Engineer: A phenylalanine on one of the target's helices touches two of our nanobody's loops. The target is a GSKIP_dom domain-containing protein from Ascarididae: MASLSLVEEEAMATVNELPFAVDSIAISDALPRTDELIYINITTCEQKSYCLELTAHGWRVVSTRHDHLDEQPENKELSGRYFETAYQFLDVVSPAYRQRFGNKLIAELYKLSNDKEHSPPSERL

The starting nanobody is: QVQLVETGGGLVQAGGSLRLSCAASGSISSINYMGWFRQAPGKEREFVATIDWPFGDAYYADSVKGRFTISRDNGKNMVYLQMHSLKPEDTAIYYCAAIEVLYGLPTFLELYWGQGTQVTVSS

Here is the predicted structure of the unmutated complex.
């Protein structure tokens, strides 16, 4: 198959892009997977585990254990919330993620190259 | 569109202090970081400091760590750079910058610039 669903594309892109800022991230092999539903296991640098479902509604915590669907989640605020992106979720739950993101952003800012920048103000202004 | 106005630049003796302010207005809801850059005559623009707008985490260039403090006031849409122990090599035009993170990735940034404010540190 040459074509992936939007859910599959987002899951694969996220798993490929976020390892710099978490201990581990991977698509679950143990839970069901469809074109419209994928489960992702994350371990933060704080060593906290999460299992999230990804659907067209976004990312939702389904367990604090990898490869699990909790019947009665301990944190109903997290389990009842849909995040638009995995990084939005990680911003909320992982100070170490925020730190690693900021450090990588700083490295990018040091390069001083930005094709999307308009010309900087002149020295005289 | 984001508009940034810097104030607080001026002439100061080496070892002195100065506080820069940046007022942000316009379409600021998409901005993730605010920061300061500087450019001395004949040199490339240099990162100085940035602050995570929602969480307040601050990051500094090695050359200013321990001497400069960035802070923000979300209620007033202000960002500040408090500079202490100033050295002649800190002389530059200081630019406030608003930083939008695209696609949630730190490698895809859009920057919006103020007009700059001159800081001159005499020996």
């Amino acid at each position: 198959m040459a074509s992936l669903s939007l859910v599959e594309e987002e899951a694969m892109a996220t798993v490929n892009e976020l390892p710099f800022a978490v201990d581990s991230i991977a698509i679950s092999d143990a839970l069901p997977r469809t074109d419209e539903l994928i489960y992702i296991n994350i371990t933060t640098c704080e060593q906290k585990s999460y299992c999230l479902e990804l659907t067209a509604h976004g990312w939702r915590v389904v367990s604090t254990r990898h490869d699990h669907l909790d019947e009665q989640p301990e944190n109903k605020e997290l389990s009842g919330r849909y995040f638009e992106t995995a990084y939005q979720f990680l911003d909320v739950v992982s100070p170490a993620y925020r730190q690693r993101f900021g450090n990588k952003l700083i490295a990018e800012l040091y390069k001083l190259s930005n094709d999307k920048e308009h010309s900087p103000p002149s020295e005289r202004l | 569109q984001v508009q940034l106005v810097e104030t607080g630049g001026g002439l100061v003796q080496a070892g002195g202090s100065l506080r820069l302010s940046c007022a942000a207005s316009g379409s600021i809801s998409s901005i993730n970081y605010m920061g300061w850059f500087r450019q001395a005559p004949g040199k490339e623009r240099e990162f100085v400091a940035t602050i995570d707008w929602p969480f307040g985490d601050a990051y500094y260039a090695d050359s200013v760590k321990g001497r400069f403090t960035i802070s923000r006031d979300n209620g007033k849409n202000m960002v500040y750079l408090q500079m202490h122990s100033l050295k002649p090599e800190d002389t530059a035009i200081y630019y406030c910058a608003a930083i939008e993170v695209l696609y949630g990735l730190p490698t895809f940034l859009e920057l919006y610039w103020g007009q700059g404010t001159q800081v001159t540190v005499s020996s």

Analyst: That is target Phe101, numbering each chain sequentially rather than by an antibody scheme. Every structure and verdict here is a computed prediction, with no laboratory measurement behind it. Mutations are in the binder, and each variant is compared with the baseline, the best design so far. Only gains are carried forward.

Engineer: What does p.Tyr59Glu do in CDR2?

Analyst: It is predicted to be deleterious. Tyr59 lies against target Gly102 and Ile106 and hydrogen-bonds to the backbone of target Arg98. The variant has no reliable docking arrangement, perhaps because a charged carboxylate poorly replaces a ring on that surface.

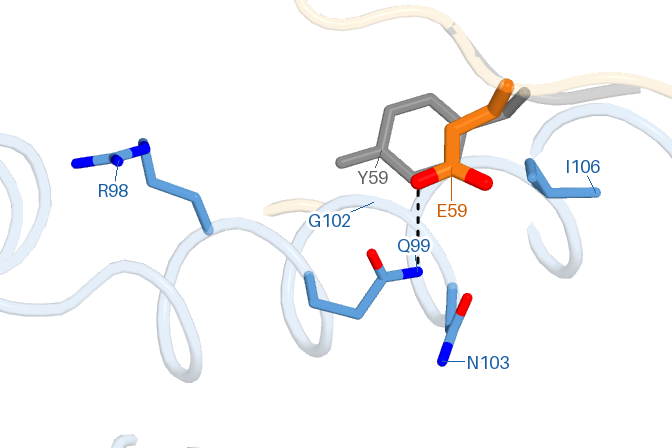
p.Tyr59Glu near target Arg98, Gly102 and Ile106, with the old side chain gray, the new one orange and target residues blue. The close-ups each come from a single predicted structure, whose polar contacts are dashed; a bond that most other predictions lack is treated as absent in the text.

Engineer: And p.Gly104Thr, in CDR3?

Analyst: The prediction is neutral. Glycine only grazes target Tyr87, Tyr97 and Phe101. Threonine rests against target Tyr87, so there seems to be room, but little reward.

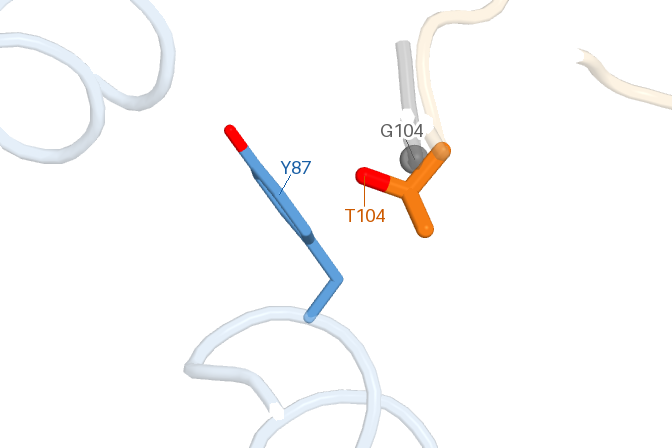
p.Gly104Thr beside target Tyr87.

Engineer: How about p.Tyr33Arg/p.Tyr103Phe?

Analyst: A predicted loss. In CDR1, Tyr33 covers target Phe101 and Leu105, while arginine keeps only the leucine. Position 103 loses its faint touch on target Tyr87. The missing aromatic contact is a plausible cause, though neither mutation is isolated.

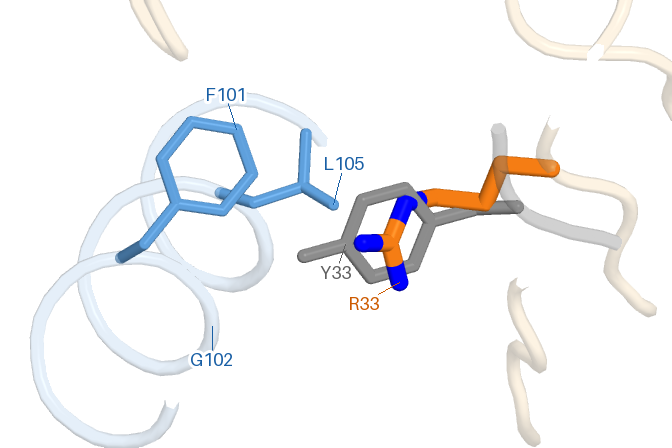
p.Tyr33Arg with target Phe101 and Leu105.

Engineer: What about p.Tyr59Phe?

Analyst: This is predicted to be beneficial and becomes the baseline. The hydrogen bond disappears, but the ring keeps target Gly102 and Ile106 and adds Gln99. Binder Leu109 also reaches target Leu112. Apparently the ring matters more than its hydroxyl.

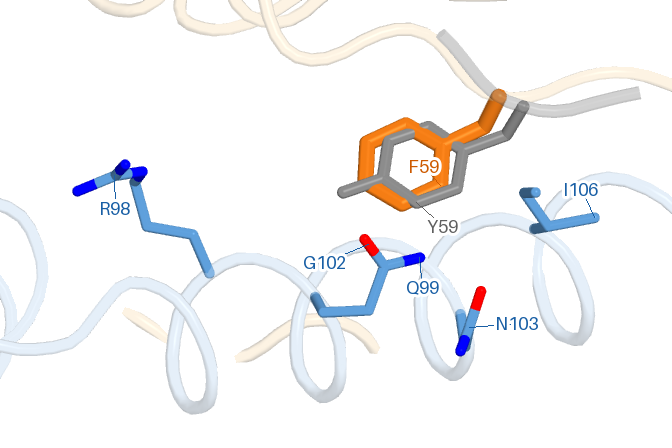
p.Tyr59Phe with target Gln99, Gly102 and Ile106.

Engineer: Take p.Tyr33Val/p.Phe55Ile/p.Leu111Phe.

Analyst: A large predicted loss. Val33 misses target Phe101, and Ile55 keeps target Asp91 but lets go of Val92 and Arg98. Binder Phe111 adds target Leu112 to its contact with target Leu109, which seemingly cannot repay two lost rings.

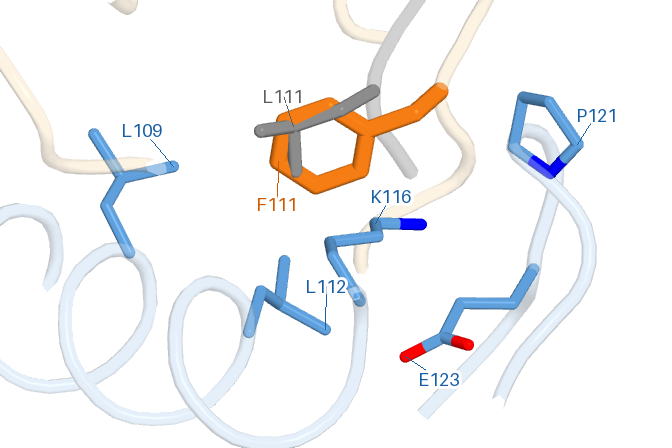
p.Leu111Phe near target Leu109 and Leu112.

Engineer: And p.Phe59Leu?

Analyst: It is predicted to be strongly deleterious. Leucine retains target Gly102 and Ile106 but not Gln99. The binder shifts, and its framework Phe47 leaves target Leu109 and Tyr110. I infer that position 59 needs a flat ring as well as hydrophobicity.

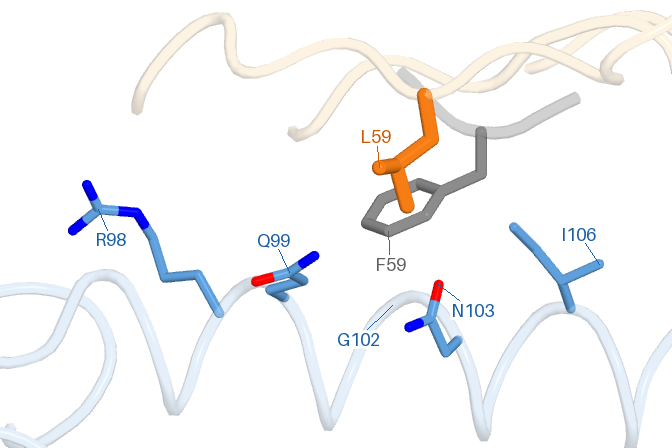
p.Phe59Leu with target Gln99, Gly102 and Ile106.

Engineer: What happens with p.Tyr33Arg/p.Gly104Lys?

Analyst: The predicted loss is large. Arg33 contacts both target Phe101 and Leu105 this time, and Lys104 reaches target Thr85 and Tyr87. Yet the pose moves, and binder Val101 loses target Phe101. Two positive charges may sit badly around this largely nonpolar patch.

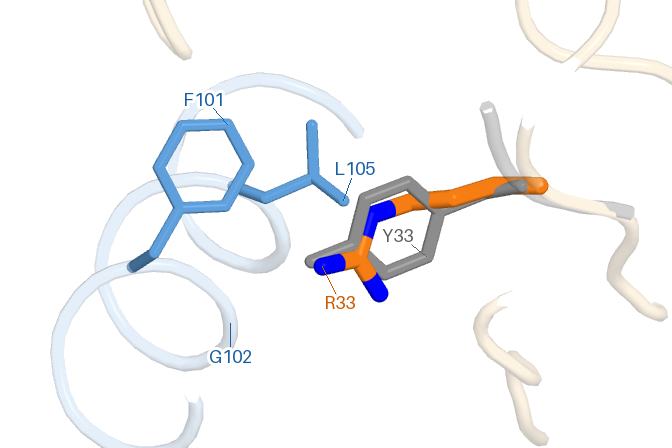
p.Tyr33Arg beside target Phe101 and Leu105.

Engineer: How does p.Tyr33Asn/p.Leu105Asn fare?

Analyst: The pair is predicted to be deleterious. Binder Asn105 hydrogen-bonds to target Glu17, where leucine simply leaned against it, but Asn33 loses target Phe101. The new bond probably cannot offset the reduced nonpolar cover.

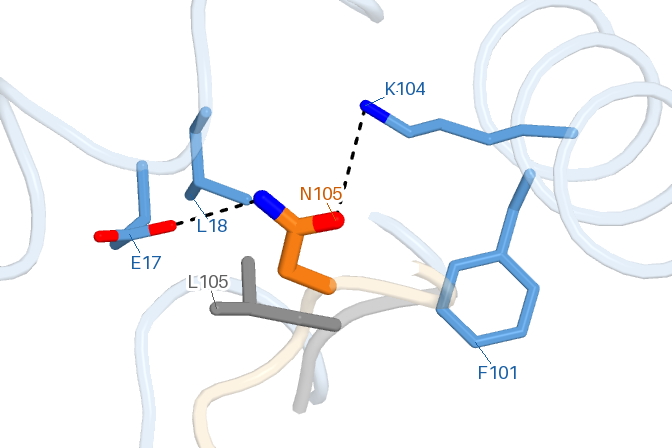
p.Leu105Asn with target Glu17 and Phe101.

Engineer: And p.Thr107Tyr, in CDR3?

Analyst: That is predicted to be neutral. Tyrosine keeps threonine's contact with target Lys104 and adds Glu108, while binder Leu109 loses that same glutamate. It looks like an even trade.

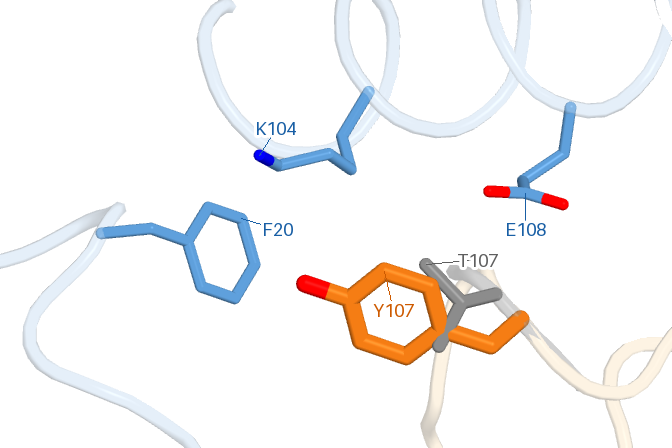
p.Thr107Tyr near target Lys104 and Glu108.

Engineer: What of p.Gly104Pro?

Analyst: Essentially no change is predicted. Proline meets target Glu17 and Tyr87, improving on glycine's glancing contacts, but binder Leu109 loses target Glu108 and Leu109. Target Phe20 passes from binder Pro106 to binder Leu105, so the loop seems merely to redistribute its grip.

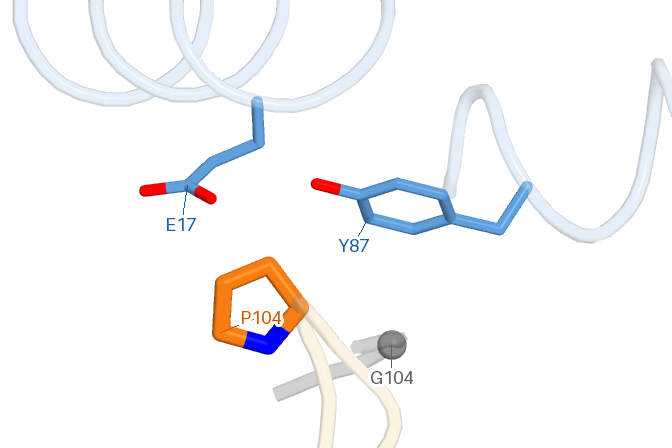
p.Gly104Pro with target Glu17 and Tyr87.

Engineer: Consider p.Phe55Leu/p.Tyr103Lys/p.Leu105Phe.

Analyst: Together they give a large predicted loss. Binder Phe105 spreads from target Glu17 onto Ala13 and Tyr87, and Lys103 remains peripheral. Leu55, like isoleucine earlier, gives up target Val92 and Arg98. That recurrence suggests the ring at 55 matters, without proving it.

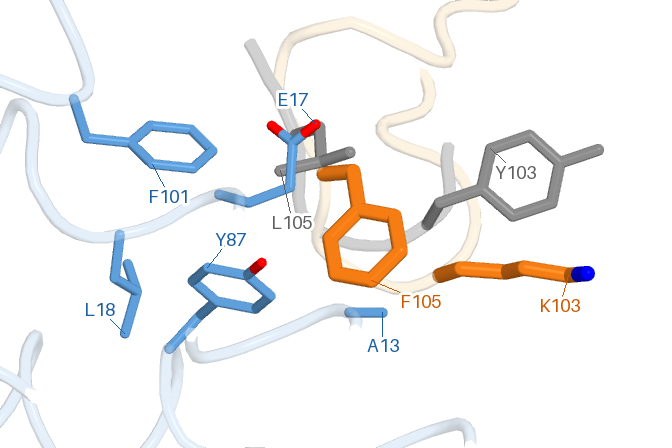
p.Leu105Phe and p.Tyr103Lys near target Ala13, Glu17 and Tyr87.

Engineer: And p.Thr50Val/p.Asp57Tyr/p.Tyr103Ser?

Analyst: These are predicted to be strongly deleterious. Positions 50 and 103 lose only marginal contacts. Tyr57 lies against target Arg98 but cannot form aspartate's salt bridge, and binder Phe47 leaves target Leu109 and Tyr110. The missing charge pair is a likely contributor.

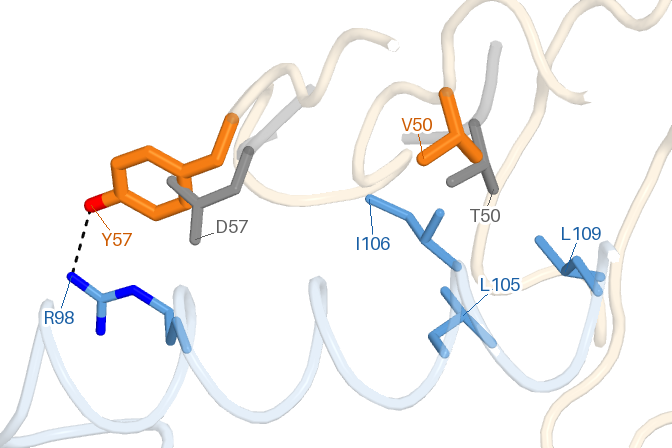
p.Asp57Tyr and p.Thr50Val with target Arg98, Leu105, Ile106 and Leu109.

Engineer: What about p.Tyr33Leu/p.Pro106Gly?

Analyst: A large predicted loss, with no dependable pose to inspect. In the baseline, both residues touch target Phe101 and Leu105, and the proline also meets target Phe20 and Lys104. Glycine may loosen CDR3 as well as uncover that patch.

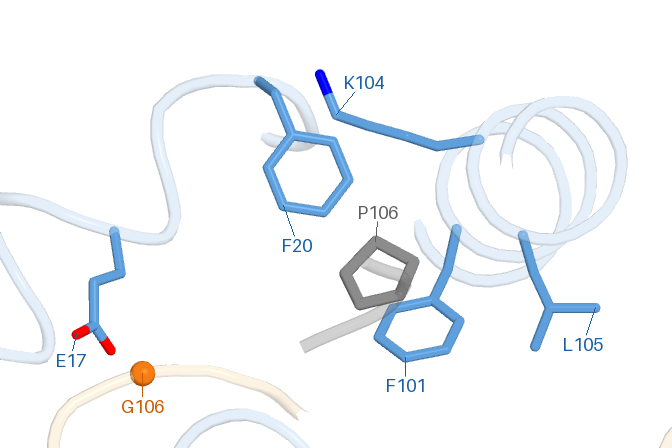
p.Pro106Gly, laid onto the baseline's pose, near target Phe20, Phe101, Lys104 and Leu105.

Engineer: And p.Tyr103Asp/p.Pro106Thr?

Analyst: The predicted effect is neutral. Thr106 preserves proline's contacts except target Phe20, and Asp103 still only brushes target Tyr87. Binder Leu109 loses contacts while the framework gains some. Proline itself therefore seems dispensable.

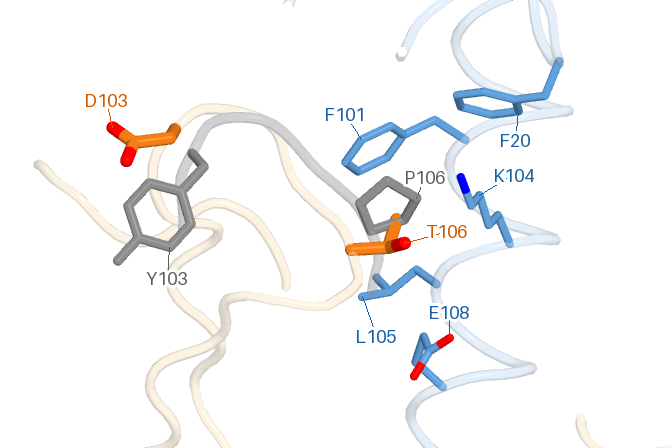
p.Pro106Thr and p.Tyr103Asp near target Phe20, Phe101, Lys104 and Leu105.

Engineer: How does p.Asp52Phe/p.Leu109Ile compare?

Analyst: It is a predicted gain, and both mutations join the baseline. In CDR2, Asp52 hardly reaches target Arg98, whereas phenylalanine settles against it and target Asp91. Binder Ile109 keeps target Leu105, Leu109 and Leu112, ceding Glu108 to binder Thr107. A ring against arginine's flat guanidinium could help, but the credit cannot be divided.

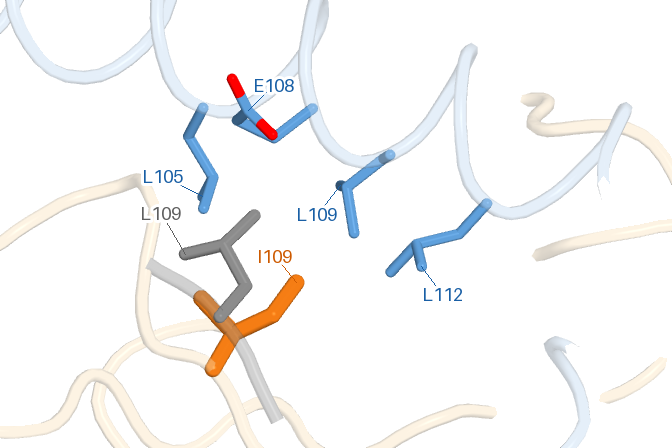
p.Leu109Ile with target Leu105, Glu108, Leu109 and Leu112.

Engineer: And p.Trp53Leu/p.Gly104Pro/p.Thr107Ile?

Analyst: The combination is predicted to be beneficial and is kept. Position 53 has no stable contact either way. Pro104 rests on target Tyr87 and Phe101, and Ile107 extends from target Glu108 to Phe101, Lys104 and Leu105. Binder Leu105 gains target Phe20, Tyr87 and Phe101, while binder Val101 and Pro106 lose contacts. Pro104 was neutral alone on an earlier baseline, so any benefit from it probably depends on its company.

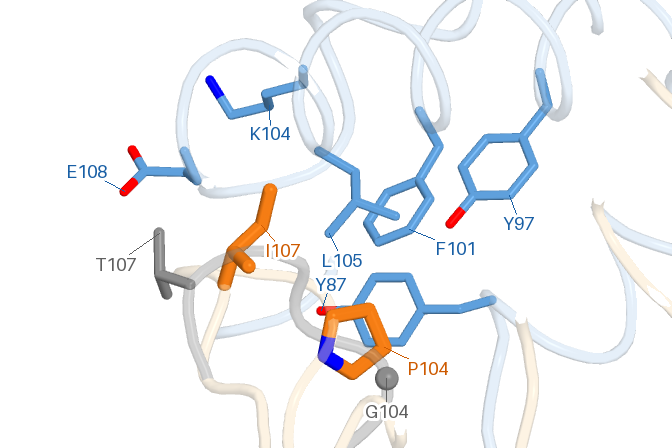
p.Thr107Ile and p.Gly104Pro with target Tyr87, Phe101, Lys104, Leu105 and Glu108.

Engineer: Which design is best overall?

Analyst: The one carrying p.Asp52Phe/p.Trp53Leu/p.Tyr59Phe/p.Gly104Pro/p.Thr107Ile/p.Leu109Ile, a large predicted gain over the start, with a confidently modelled interface: QVQLVETGGGLVQAGGSLRLSCAASGSISSINYMGWFRQAPGKEREFVATIFLPFGDAFYADSVKGRFTISRDNGKNMVYLQMHSLKPEDTAIYYCAAIEVLYPLPIFIELYWGQGTQVTVSS

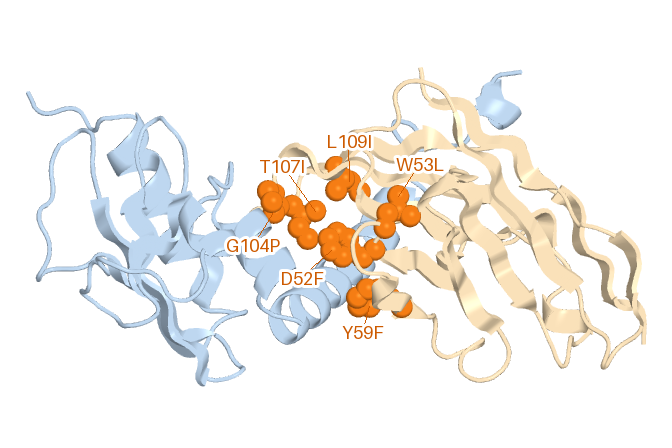
The final complex, with the target pale blue, the binder pale orange and the changed side chains as orange spheres.

Engineer: So what does this target want from a binder?

Analyst: The predictions favor nonpolar cover along the helical face bearing target Phe101, Leu105, Ile106 and Leu109. The clearest case is phenylalanine at binder position 59, over target Gly102, which outperforms tyrosine there, while leucine and glutamate lose ground.

Evidence from combined mutations favors binder Tyr33 on target Phe101, and binder Phe52 and Phe55 around target Arg98, with binder Asp57 supplying the salt bridge. In CDR3, the best design uses compact nonpolar side chains: Pro104, Leu105 and Ile107 around target Phe101, and Ile109 against the target's leucines. Binder Phe37 and Phe47 continue that cover from the framework, while position 103 seems to contribute little.

The predictions argue against shrinking the rings at binder positions 33, 55 and 59, removing the charge at 57, or crowding target Phe101 with charged or small polar replacements for Tyr33.